The target is the protein component of ribonuclease P from Fokinia, part of the enzyme that matures the 5′ ends of transfer RNAs. The site considered here is a stretch of β-sheet and its flanking helices, where hydrophobic side chains lie among lysines and arginines.

The target sequence is: MPASSSLQRSSHFALIKESEYSIKSILHDAKRFIVSSFVMFMDVKNTATRCGYYFGTVTSKRVGNAVLRNHVKRLVREVARKHAKLHKLADKTIYIVLILRKEAAVSDIDTLYRDYLRAFSALMRKYTKQVDVQ

The starting design, an 83-residue minibinder, is: NEEEIEKKEFELEYKFLEGVANLFQEGNEDAFVMVDIEPGKDPSGKRIRKPSLEIEGNISKEVKEKIEKAFEEFKEEIKKLRQ

Folding the sequences together gives this model.
């Protein structure tokens, strides 16, 4: 019983700052998955050093007024953080950007979490297939 | 300017994605749509972005055709930005 499990890297969760250029790079290269409340952009990188999640959002005035936009951003950040806590990564960094739709502003957290899981699972399946083909 | 072109490409893609999401709200569809944007080159060697569409799940022929038509229009608009 070697202690190889003792070398497991910790999985992190961080928010992408709105002004950082990395959001634009993620939107450029990422795969997209469409659900009713948002569009998920996901990019997956294998890593030897730091593993975990980087999460960001994009909103517009079509989602609602500033109070409503900030509310839905808080809700989806809570969803993403909960997901990251339950689904720790060992050897990947995953970048996720949600483009929020007006439907997100009227959704409860359980609906947003279900949509997040569906989109995450669908996109991860495509990255698994892409790796196998290379 | 490549950054300005990429911003306009994203705006066009967002319009397409919103159109697809609206179709799913109106219908009784059990499907999902994925869009990949891959780098590529045209025959003259110019850098382009190659969008591809994947539709999976239970979807009516009518809705699928609407999505495919919208995707072809999106592709044509992307080409115009790069000419």

All structures and binding outcomes here come from computer models, and none is measured. Each mutant is made from the current lead, the best design so far, and is compared with it. Mutations always refer to the binder.

## Mutant 1: E13D+F32L+M34D

E13D shortens an acidic side chain in the binder's first helix, while F32L and M34D put a smaller hydrophobe and a charge on its first strand. The starting design cannot be placed reliably on the target, so the original residues have no known partners. Under these mutations, the predicted affinity moves downward. The mutant's placement is also uncertain, and no contact explains the loss.

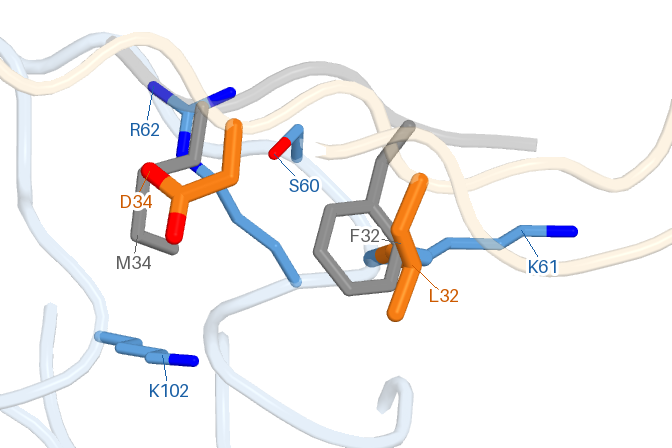
M34D and F32L are shown with target S60, K61, R62 and K102, with old side chains in gray, new ones in orange and target residues in blue. The close-ups each come from a single predicted structure, whose polar contacts are dashed; the description keeps to bonds found in a majority of the models.

## Mutant 2: F10I+N22A+D36V

Aliphatic side chains replace binder F10 and N22 in the first helix and D36 in the first strand, none of which has a defined contact. The interface is expected to become weaker. No dependable binding mode emerges, which suggests that adding aliphatic groups is not enough to settle the binder on the target.

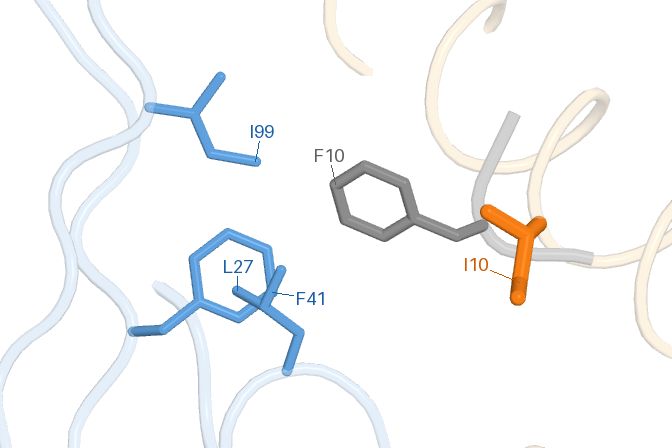
F10I is shown with target L27, F41 and I99.

## Mutant 3: F10I+E13Y+N22E

These mutations all lie in the first helix, where the old residues' partners are unknown. In effect, they move an aromatic ring from position 10 to 13 and an acid from 13 to 22. This binder is predicted to hold the target less avidly than the current lead. Its position remains unresolved, and although F10I also appears in mutant 2, it is never tested alone and cannot take the blame.

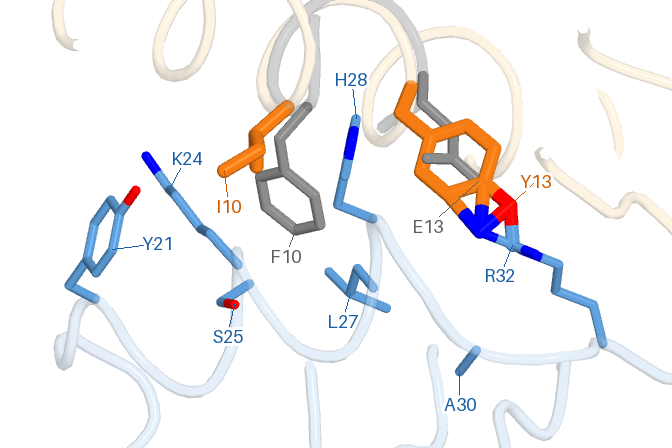
F10I and E13Y are shown with target residues including K24, L27, H28 and R32.

## Mutant 4: E18G+A21V+D36M

Binder E18 loses its side chain and A21 gains a branched one in the first helix, while D36 in the first strand becomes hydrophobic. None has an assigned contact. When these mutations are introduced into the current lead, modelled binding is weakened. The complex is still ill defined. Glycine and valine both suit helices poorly, so a less stable helix is one possible cause.

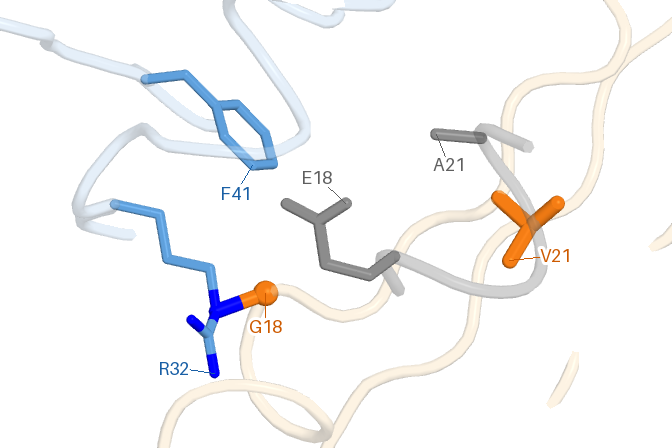
A21V and E18G are shown with target R32 and F41.

## Mutant 5: E6I+L17I+F32S

Isoleucines replace binder E6 and L17 in the first helix, and serine replaces F32 in the first strand, again with no earlier contacts to compare. Predicted binding, given these mutations, stays about level, and the starting design remains the current lead.

This mutant does adopt a defined position. Binder I6 rests against target H28, binder I17 against target I34, V39 and F41, and binder S32 against target F33. A well-defined model therefore need not mean stronger predicted binding.

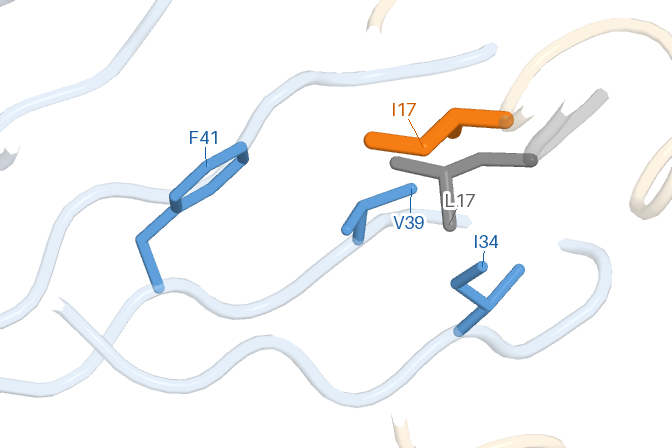
L17I is shown with target I34, V39 and F41.

## Mutant 6: L17M+A21L+D36Q

In the first helix, L17M adds flexibility and A21L adds bulk, while D36Q removes a charge from the first strand. The old residues have no established partners. If these mutations were made, the models suggest, binding would probably be compromised. The mutant finds no reliable orientation, leaving the cause open.

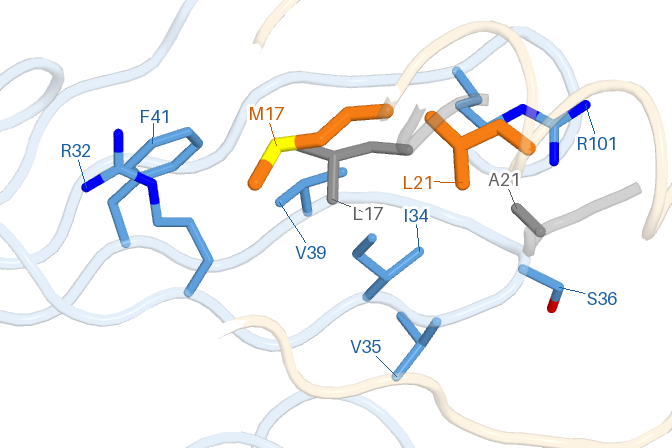
A21L and L17M are shown with target residues including I34, V39, F41 and R101.

## Mutant 7: Q25K

A positively charged lysine replaces binder Q25, a neutral residue of the first helix with no known contact. Under Q25K, the predicted affinity moves upward, and this mutant becomes the current lead.

The binder now has a well-defined position, with its K25 lying against target E103 and forming a salt bridge to it. Pairing with this acid in a largely basic site may help to orient the helix. The gain belongs to this mutation alone, although that does not prove the salt bridge is its cause.

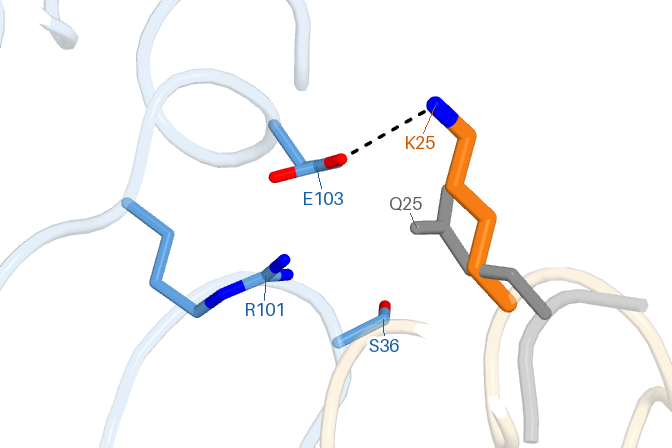
Q25K is shown with target S36, R101 and E103.

## Mutant 8: A21N

Binder A21, one helical turn from the new lysine, sits against target R101. Asparagine puts a larger, polar group in its place. Under A21N, the interface is predicted to become much weaker, and the binder loses its defined position. A plausible reading is that the helix approaches the target too closely here to accommodate an amide. The valine and leucine tried earlier are consistent with a preference for a small residue, though both come with other mutations.

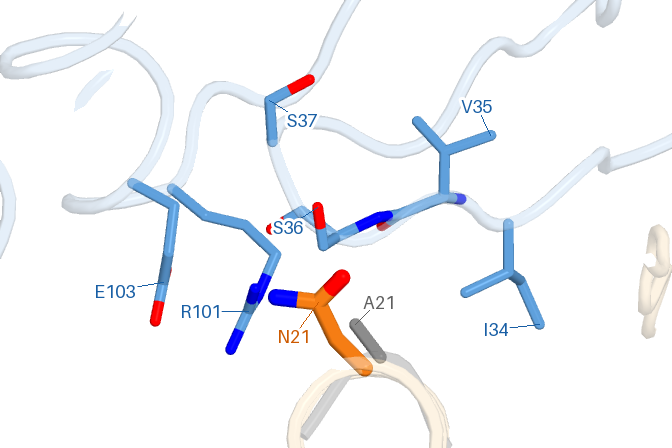
A21N is shown with target residues including I34, S36 and R101.

## Mutant 9: E13Q+L17F+E18Q

In the first helix, binder E13 and E18 form salt bridges with target R32 and R101, respectively, and binder L17 nestles against target I34, V39 and F41. The mutations neutralize both acids and enlarge the leucine to an aromatic residue. This binder is expected to bind far less avidly than the current lead.

It can no longer be placed with confidence. Lost charge pairing, crowding at the hydrophobic patch, or both could be responsible.

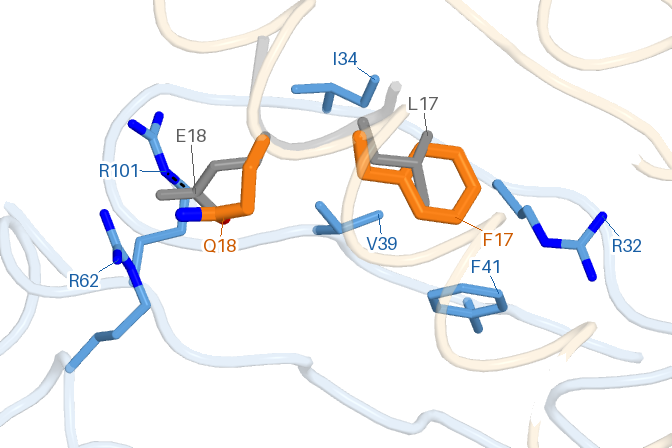
L17F and E18Q are shown with target residues including I34, V39, F41 and R101.

## Mutant 10: K15R+F24L+M34I

In the first helix, binder K15 makes no lasting contact and binder F24 leans on target I34. In the first strand, binder M34 touches target L123 and K126. When the three mutations are introduced, predicted binding is greatly improved, and all are carried forward with Q25K.

Binder R15 still has no steady partner. Binder L24 reaches target V35 as well as I34, and binder I34 adds target A122 to the contacts that methionine makes. Leucine may fit the sheet surface better than a rigid ring, and β-branched isoleucine generally favors a strand. Either could contribute, but the individual effects are not separated.

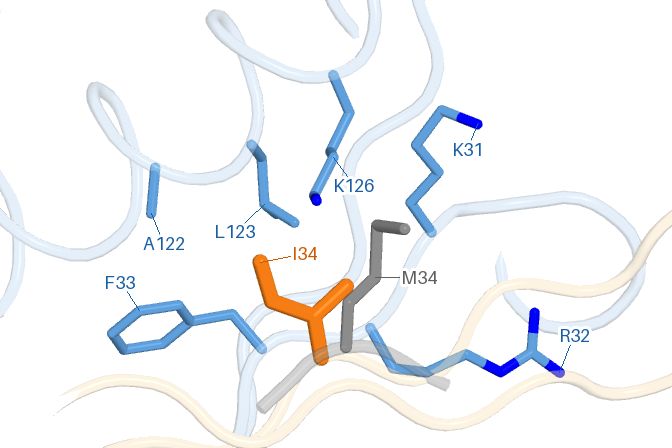
M34I is shown with target residues including F33, A122, L123 and K126.

## Mutant 11: F32Y

Binder F32, in the first strand, lies against target F33, R118 and A122. Tyrosine adds a hydroxyl to its ring. Computed binding, given F32Y, stays essentially level, and the current lead is retained.

Binder Y32 keeps contact with target F33 and A122 and forms a hydrogen bond to target R125, but leaves target R118. Meanwhile, binder E56 loses its salt bridge to that same R125, and binder I34 loses touch with target A122. The gain and the losses may roughly cancel.

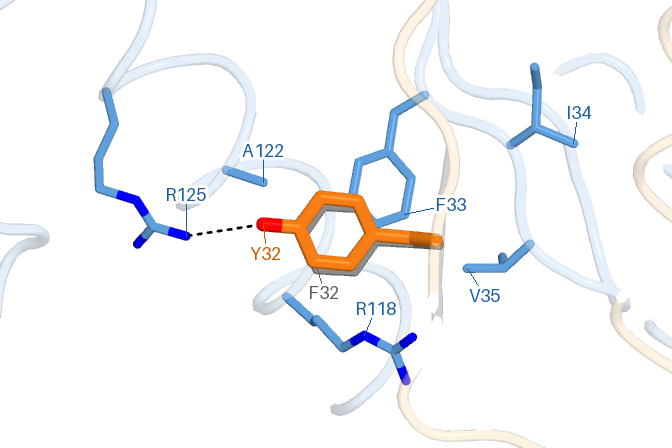
F32Y is shown with target residues including F33, R118, A122 and R125.

## Mutant 12: E3D+L17M+V35A

In the first helix, binder E3 has no persistent partner, whereas L17 covers the patch of target I34, V39 and F41. Binder V35, in the first strand, shares a backbone hydrogen bond with target R32. If these mutations were made, binding would be expected to suffer severely.

The contacts explain little. Binder D3 remains free, M17 meets the same patch and A35 keeps the backbone bond; only the contact between binder I34 and target A122 disappears. Alanine may support the strand less well, or methionine may fit the patch less snugly.

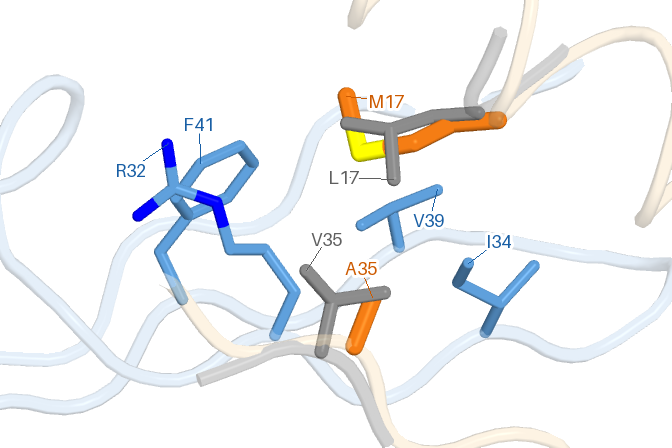
L17M and V35A are shown with target R32, I34, V39 and F41.

## Mutant 13: E13R+A31V+D36N

Binder E13 in the first helix and D36 in the first strand form salt bridges with target R32 and K31, respectively. The mutations reverse the first charge, remove the second and enlarge binder A31, a loop residue that grazes target V35 and R118. Under this combination, the predicted affinity moves sharply downward.

No reliable binding mode survives. Repulsion from the target's basic strand is a reasonable inference, together with the lost salt bridges, though the loop mutation may also contribute.

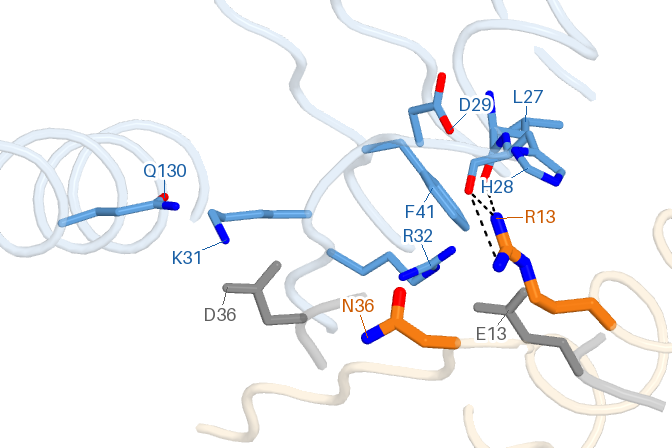
E13R and D36N are shown with target residues including H28, K31 and R32.

## Mutant 14: K25D+G27Y+F32H

In the first helix, binder K25 pairs with target E103, and binder G27 has no regular contact. In the first strand, binder F32 meets target F33, R118 and A122. With the charge reversed, a ring added and another made polar, the modelled interface becomes neither appreciably stronger nor weaker, and the mutations are not kept.

Binder D25 touches target S36 and E103, bringing like charges together, while binder Y27 finds no partner. Binder H32 retains only target F33, and binder I34 trades target A122 for F33. The salt bridge at position 25 thus appears dispensable in this background, unless the other changes compensate.

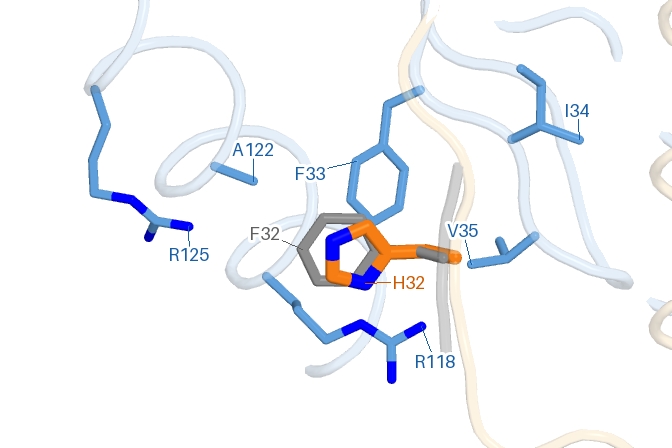
F32H is shown with target residues including F33, R118 and A122.

## Mutant 15: E6Q+R49Y+E56Y

Binder E6 in the first helix only brushes target H28. In the second strand, binder R49 lies against that histidine and hydrogen-bonds to its side chain and backbone, despite the nearby positive charge of target R32. Binder E56, on the same strand, pairs with target R125. The mutant should, by prediction, bind far less avidly than the current lead.

Binder Q6 has no steady contact, and Y49 touches target H28 without the hydrogen bonds. Binder Y56 rests on and hydrogen-bonds to target K126, and binder R47 gains a salt bridge to target D29. However, binder E18 parts from target R101, and binder L24 from target I34 and V35. These distant losses suggest a shift of the first helix that the new contacts cannot offset.

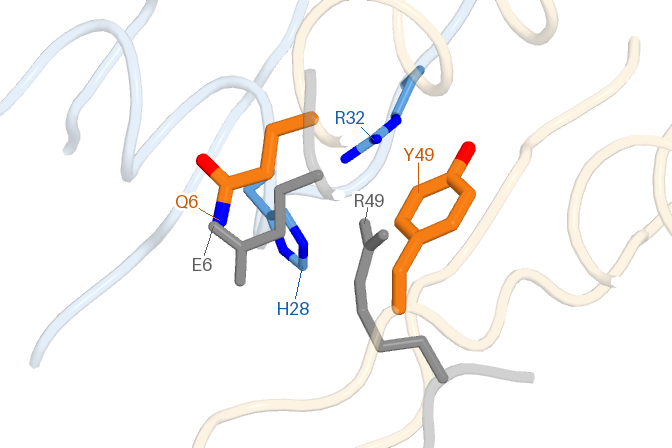
R49Y and E6Q are shown with target H28 and R32.

## Mutant 16: F32Y+L53M+V63T

Tyrosine again replaces binder F32, which contacts target F33, R118 and A122. Binder L53 in the second strand and V63 in the second helix make no sustained contact with the target. When these mutations are introduced, predicted binding is improved, and the mutant becomes the current lead.

Binder Y32 hydrogen-bonds to target R125, which again loses its salt bridge to binder E56. This time the ring stays against target F33, R118 and A122, and binder I34 keeps its contact with target A122. Binder M53 and T63 still do not engage the target. Since F32Y alone changes little, one or both may act indirectly, perhaps by adjusting the binder's own packing.

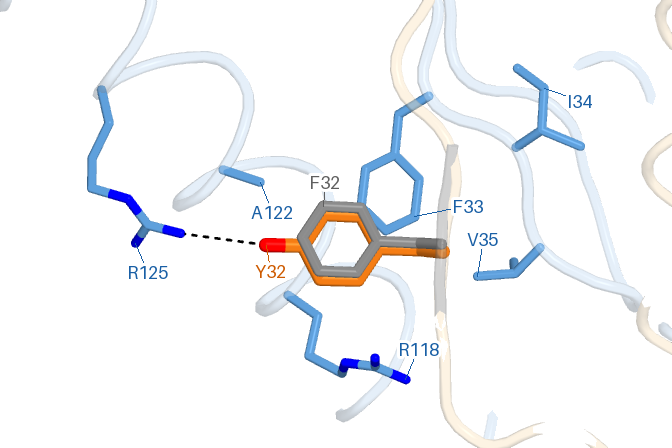
F32Y is shown amid target F33, I34, V35, R118, A122 and R125.

## What the target wants from a binder

The best design is mutant 16, which carries K15R+F24L+Q25K+F32Y+M34I+L53M+V63T. It has a confidently modelled interface and is predicted to bind far better than the starting design.

Its sequence is: NEEEIEKKEFELEYRFLEGVANLLKEGNEDAYVIVDIEPGKDPSGKRIRKPSMEIEGNISKETKEKIEKAFEEFKEEIKKLRQ

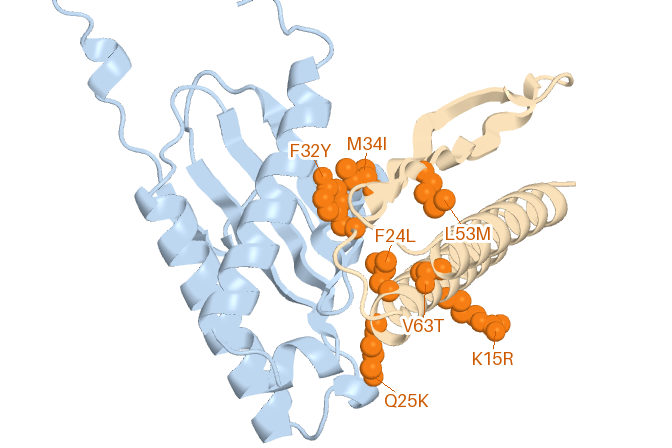
The final complex is shown with the target in pale blue, the binder in pale orange and the side chains that differ from the start as orange spheres.

The predictions favor a helix and a strand that together cover the target's exposed hydrophobic sheet. On the helix, binder L17 meets target I34, V39 and F41, supported by binder V20 and L24 around target I34 and binder Y14 on target I99. Binder position 21, against target R101, is best kept small. On the strand, binder V33 and V35 form backbone hydrogen bonds with target I34 and R32. An aromatic ring at binder position 32 and isoleucine at 34 reach the target helix bearing A122.

Around this core, the predictions favor complementary charges. Binder E13, E18, D30, D36 and E54 pair with target R32, R101, R118, K31 and K126, respectively, while binder N22 and R49 hydrogen-bond to target R101 and H28. Lysine is favored over glutamine at binder position 25, opposite target E103, although aspartate is tolerated in one later combination.

The clearest mutation to avoid is A21N. The predictions also disfavor combinations that remove the acids facing the target's basic residues, put phenylalanine or methionine at binder position 17, shrink binder V35 or replace binder R49 and E56 with tyrosines, though no member of those combinations is tested alone.